Engineer: The target is the calponin-homology domain of mouse gamma-parvin: HAVQEAIVSFVNQKLERLGLSVQSLDTQFADGVILLLLIGQLEGFFLHLKEFYLTPSSPTEMLHNVTLALDLLKDEGLFSYPVNPEDIVNKDAKSTLRILYSLFQKHS

The starting binder is an antibody Fv: VH: EVQLVESGAEVKKPGSSVKVSCKASGYTFRNGAIHWVRQAPGQGLEWMGGIPLILGRTYYAQKFQGRVTITADESTSTAYMELSSLRSEDTAVYYCARPDSEGDSYRMVWGQGTTVTVSS VL: QSALTQPASVSGSLGQSVTISCTGTSSEVGKHFLVSWYQQHPGKAPNLMIYETDRQSGVSNRFSGSKSGNTASLTISGLQAEDEADYYCSSRLGDNTYVFGGGTKLTVL

Where do they meet?

Analyst: The Fv covers a helix bearing target Q13, E16 and R17, and the following loop from G19 to Q23. VH also reaches the target's hydrophobic L37, F46, L49 and L54. Numbering is sequential along each chain, and residues without VH or VL belong to the target. All structures and binding effects here are computed estimates, untested by experiment.

Engineer: The first step is Y to F at position 106 of VH, in CDR-H3, where tyrosine rests against E16. Does it bring stronger binding than the start?

Analyst: Yes, stronger binding is predicted. Phenylalanine keeps the E16 contact, although VL H32 stops packing against Q23 and VL L34 leaves S9. The ring seems sufficient without its hydroxyl, but the contacts don't explain the gain. This variant becomes the reference, the best design so far, on which further replacements are made.

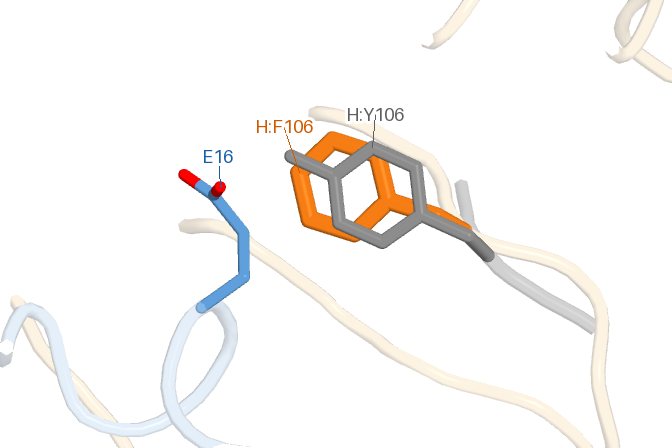
VH Y to F at position 106 beside E16, with the old side chain gray, the new one orange and the target blue. In every panel, a dashed line is a polar contact in that particular model; a bond that most other predictions lack is treated as absent in the text.

Engineer: VL G94, in CDR-L3, hydrogen-bonds to S21 through its backbone. With G to T at position 94, is the binder tighter or looser than the reference?

Analyst: Neither; predicted affinity is about the same, so glycine stays. The backbone bond moves to Q23, and CDR-H3 gains contacts with R17, while others disappear, including the VL L93 bond to S21. Gains and losses may cancel.

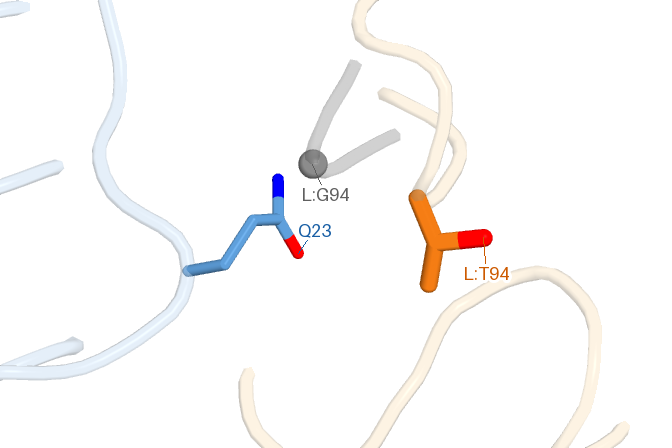
VL G to T at position 94 near target Q23, with the old binder laid onto the new pose.

Engineer: Take N to D at position 31 of VH with N to L at position 96 of VL. VH N31 touches F46, while VL N96 touches L20 and hydrogen-bonds to S21. Can I order the pair without losing binding?

Analyst: No, binding is predicted to drop, and neither is kept. VH D31 retains F46 and adds a backbone bond to R17, which also gains a salt bridge from VH D100. VL L96 lies against S21 and Q23 without hydrogen bonds, and VL R92 and VL L93 lose theirs to that loop. The lost bonds may outweigh the gains, but the replacements aren't separated.

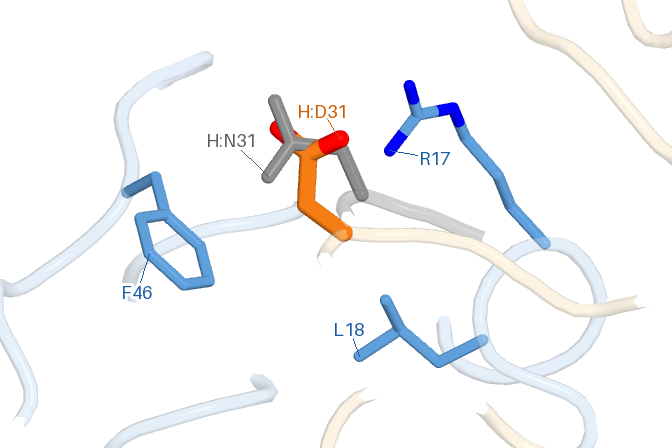
VH N to D at position 31, with target R17, L18 and F46.

Engineer: VL R92, in CDR-L3, forms a salt bridge with E16, bonds to the L20 backbone and lies against both residues and S21. Does R to L at position 92 strengthen binding?

Analyst: Yes, modelled binding is stronger, and this becomes the reference. Leucine fits against E16, G19 and L20. Arginine's polar links go, as do the VL Y98 bond to E16 and the VL N96 backbone bond to S21, while VH S101 gains a bond to R17. A compact nonpolar group may suit this spot because burying arginine costs more than its salt bridge repays.

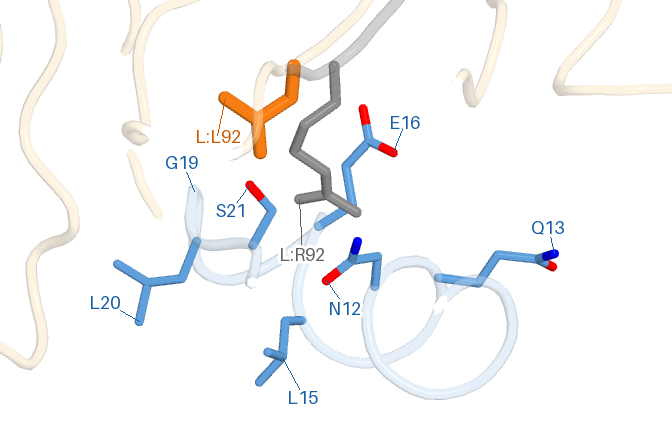
VL R to L at position 92, among target residues including E16, G19, L20 and S21.

Engineer: VL D95 only grazes S21 and Q23. Is the variant with D to N at position 95 tighter or looser?

Analyst: Neither; computed affinity roughly matches the reference, which stays. Asparagine is just as peripheral, so the charge here probably matters little.

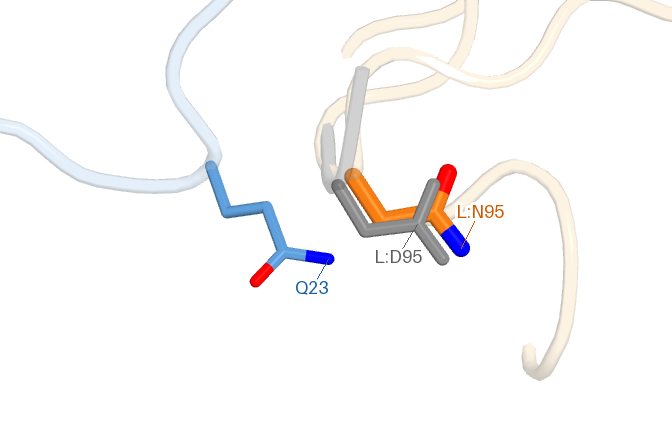
VL D to N at position 95, near target Q23.

Engineer: VH F106 sits against E16. Can I order F to A at position 106 without worrying about binding?

Analyst: No, binding is expected to fall, so phenylalanine remains. Alanine makes no lasting target contact, and the VH S101 bond to R17 disappears. Tyrosine and phenylalanine both reach E16, which suggests that the ring supplies packing a methyl group cannot.

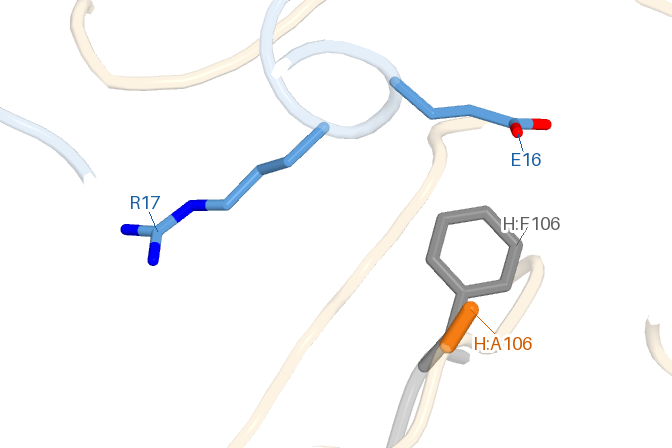
VH F to A at position 106, with target E16 and R17.

Engineer: In CDR-H1, VH R30 leans on L49. Does R to Y at position 30 give stronger binding?

Analyst: No; predicted binding is about level with the reference, which keeps arginine. Tyrosine leaves L49 and merely brushes F46, so the L49 contact appears dispensable.

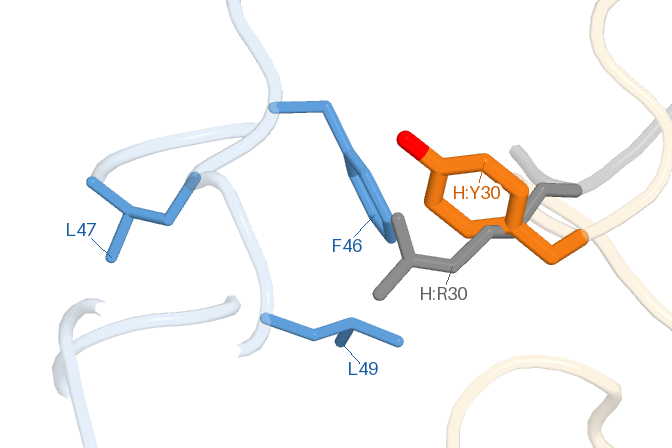
VH R to Y at position 30, with target F46, L47 and L49.

Engineer: This step pairs N to R at position 31 with I to L at position 54, both in VH. In the reference, VH N31 skims L18, and VH I54, in CDR-H2, contacts L37 and F46. Tighter or looser?

Analyst: Looser, by prediction, so both are set aside. VH R31 reaches F46, while VH L54 holds L37 but loses F46. Isoleucine's shape may fit this hydrophobic patch better, though either replacement could be responsible.

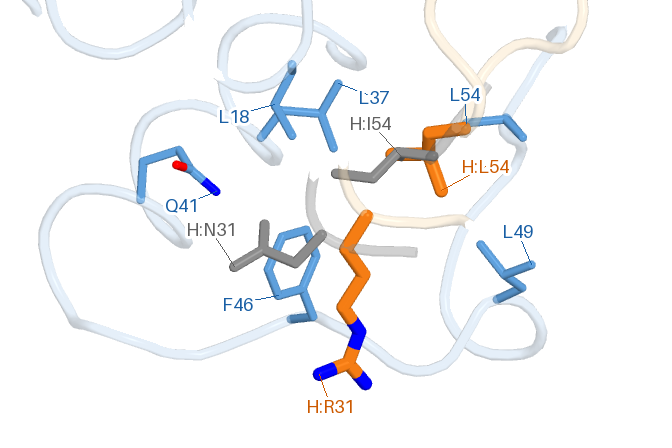
VH I to L at position 54 and N to R at position 31, with target residues including L18, L37 and F46.

Engineer: VL L92 nestles against E16, G19 and L20, and the VL G94 backbone bonds to S21. Can I safely order L to I at position 92 with G to A at position 94?

Analyst: No, predicted binding drops sharply, and the reference stands. The variant has no reliable bound arrangement, so there are no contacts to interpret. Branching nearer the backbone or losing glycine's flexibility could disturb CDR-L3, although threonine is tolerated at VL position 94.

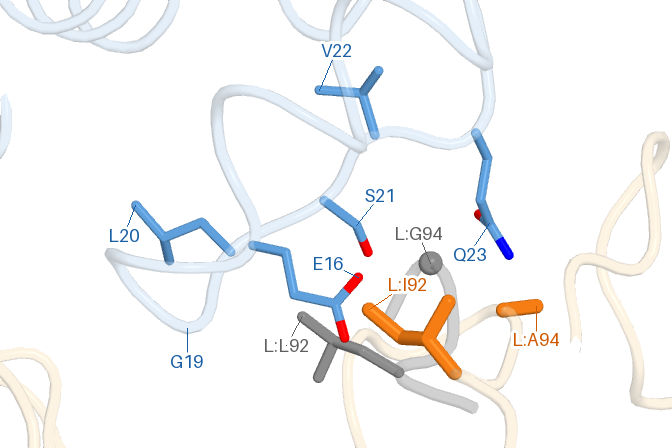
VL L to I at position 92 and G to A at position 94, laid onto the earlier design's pose near target E16 and G19 to Q23.

Engineer: Consider P to N at position 52 of VH with E to R at position 52 of VL. The proline lies against G19 and L20; the glutamate hardly reaches Q13. Does the pair strengthen binding?

Analyst: No, computed binding is far weaker, and neither carries forward. The Fv cannot be placed with confidence. Losing proline's rigid, nonpolar ring might hurt, as might the charge reversal, but the cause is unresolved.

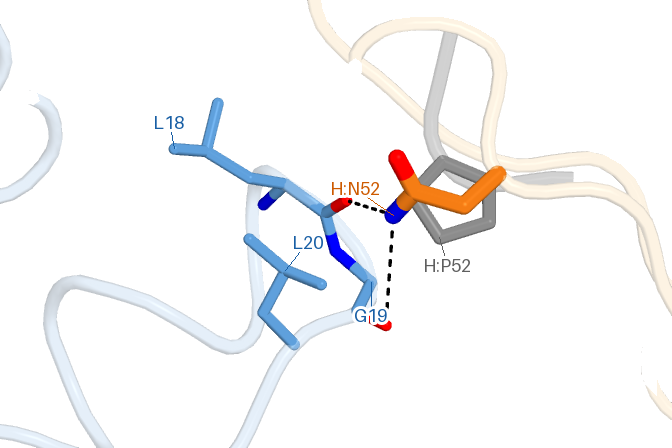
VH P to N at position 52, with target L18, G19 and L20.

Engineer: VH P99, in CDR-H3, touches R17. Does P to W at position 99 make a tighter or a looser binder?

Analyst: Looser in the prediction, so the reference is unchanged. Tryptophan contacts E16 and R17, and VL Y98 regains its bond to E16. However, VL L92 loses E16 and G19, and VL L93 loses its S21 bond. The bulky ring probably unsettles the fit of neighboring CDR-L3.

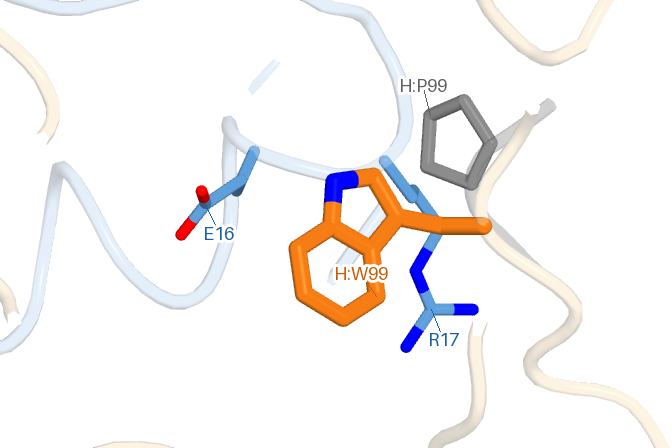
VH P to W at position 99, with target E16 and R17.

Engineer: VL N96 contacts L20, and its side chain bonds to the S21 backbone. Can I order N to Y at position 96 without losing binding?

Analyst: No, a large loss is predicted, so asparagine stays. Tyrosine lies against L20 and S21 and bonds to S21 through its own backbone, but the side-chain bond is gone. VL L92 also loses G19, though VH A33 gains a bond to R17 and VL Y98 one to E16. Together with the earlier leucine variant, this suggests that the loop prefers a small polar partner here.

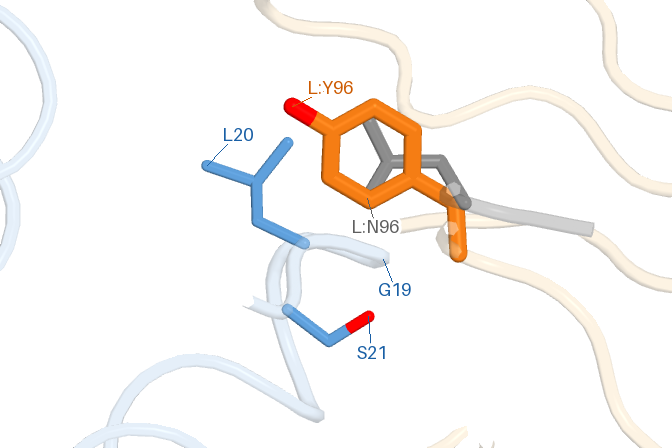
VL N to Y at position 96, with target G19, L20 and S21.

Engineer: VH A33 lightly touches R17, L18 and G19, and VH S101 hydrogen-bonds to R17. Does A to Q at position 33 with S to Y at position 101 bring stronger binding?

Analyst: No, modelled binding weakens greatly, and both are dropped. No dependable complex emerges. Larger side chains might crowd R17, but neither replacement can be singled out.

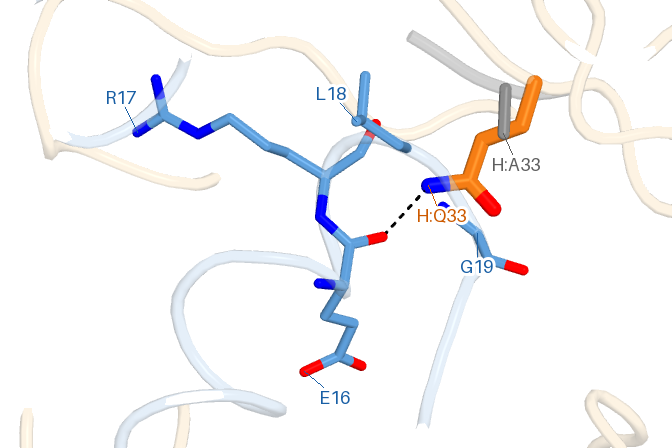
VH A to Q at position 33, with target E16 through G19.

Engineer: Back to VH P52, resting on G19 and L20. Is P to L at position 52, on its own, tighter or looser?

Analyst: Predicted to be looser, so proline is retained. Leucine touches the same residues, leaving the loss unexplained by contacts. Proline may hold CDR-H2 in a useful shape, which would also fit the asparagine variant.

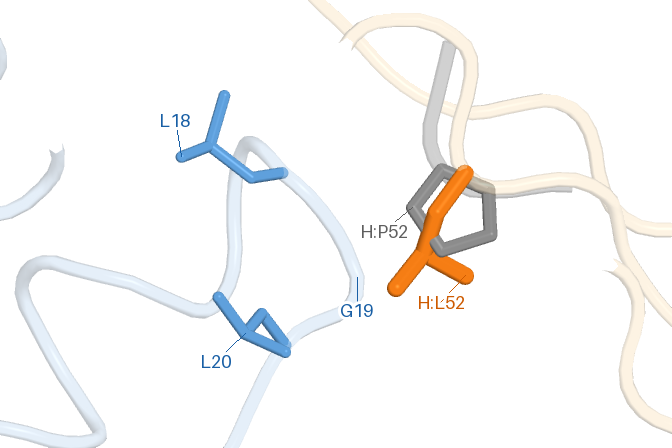
VH P to L at position 52, with target L18, G19 and L20.

Engineer: VH R30 contacts L49. Framework residue VL Y51 lies against Q13 and E16 and hydrogen-bonds to E16. Can I order R to M at position 30 of VH with Y to L at position 51 of VL without losing binding?

Analyst: No, binding is expected to decline, and the reference holds. VH M30 settles against F46, while VL L51 has no persistent target contact; new contacts elsewhere apparently don't compensate. Since VH position 30 tolerates tyrosine, losing VL Y51 is the likelier cause, though this step doesn't isolate it.

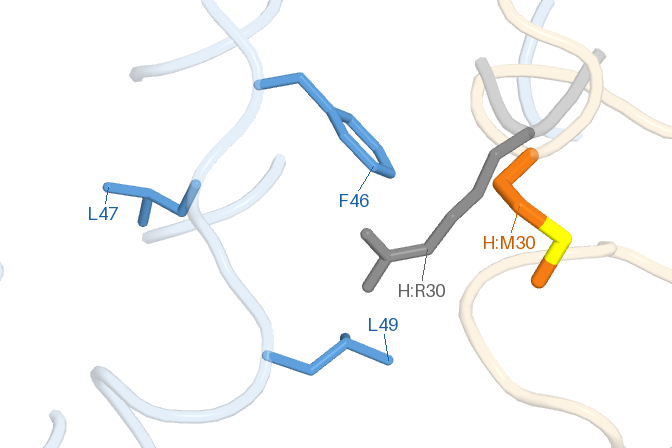
VH R to M at position 30, with target F46, L47 and L49.

Engineer: VH P99 meets R17, while VH S105 has no stable target contact. Does P to A at position 99 with S to R at position 105 strengthen binding?

Analyst: Yes, stronger binding is predicted, and both enter the reference. VH A99 still meets R17, which VH R105 only brushes. R17 loses its bond to VH S101 but gains one to the VH D104 backbone, plus packing from VH F106. CDR-H3 may settle better around R17, though neither replacement can take the credit alone.

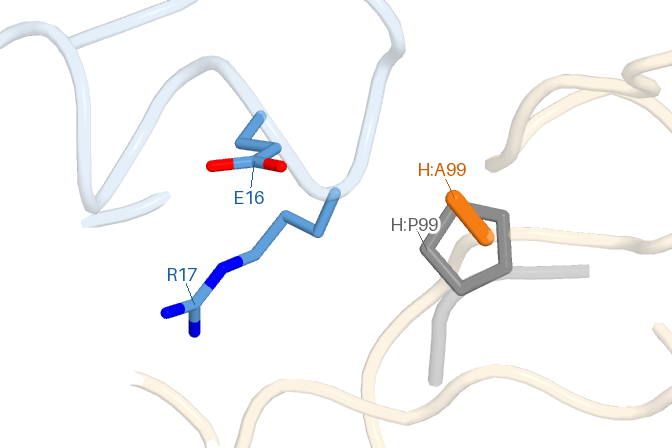
VH P to A at position 99, with target E16 and R17.

Engineer: Which design is best overall?

Analyst: That reference, with VH A99, VH R105, VH F106 and VL L92. Its interface is confidently modelled, and it is predicted to bind far better than the start: VH: EVQLVESGAEVKKPGSSVKVSCKASGYTFRNGAIHWVRQAPGQGLEWMGGIPLILGRTYYAQKFQGRVTITADESTSTAYMELSSLRSEDTAVYYCARADSEGDRFRMVWGQGTTVTVSS VL: QSALTQPASVSGSLGQSVTISCTGTSSEVGKHFLVSWYQQHPGKAPNLMIYETDRQSGVSNRFSGSKSGNTASLTISGLQAEDEADYYCSSLLGDNTYVFGGGTKLTVL

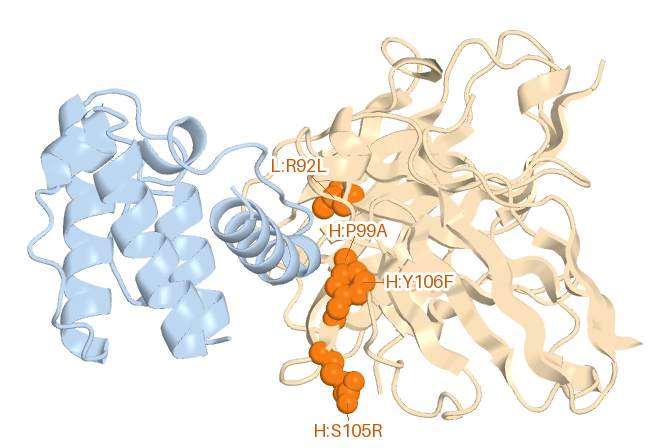
The whole final complex, with the target pale blue, the binder pale orange and side chains that differ from the start as orange spheres.

Engineer: So what does this target want from a binder?

Analyst: The predictions favor close packing around E16 and R17, with hydrogen bonds along the adjoining loop. At E16, that means phenylalanine at VH position 106, leucine rather than arginine at VL position 92, and probably the ring and hydroxyl of VL Y51. Around R17, they favor small VH A99 paired with VH R105. The target loop suits rigid VH P52 against G19 and L20, and polar VL N96 bonding to S21 alongside the CDR-L3 backbone. Nonpolar VH I54 and VH L55 cover L37, L20 and L54.

VH position 30 and VL positions 94 and 95 tolerate the single replacements tried, without gain. The predictions argue against bulk at VH position 99 or VL position 96, removing the ring at VH position 106, and replacing VH P52.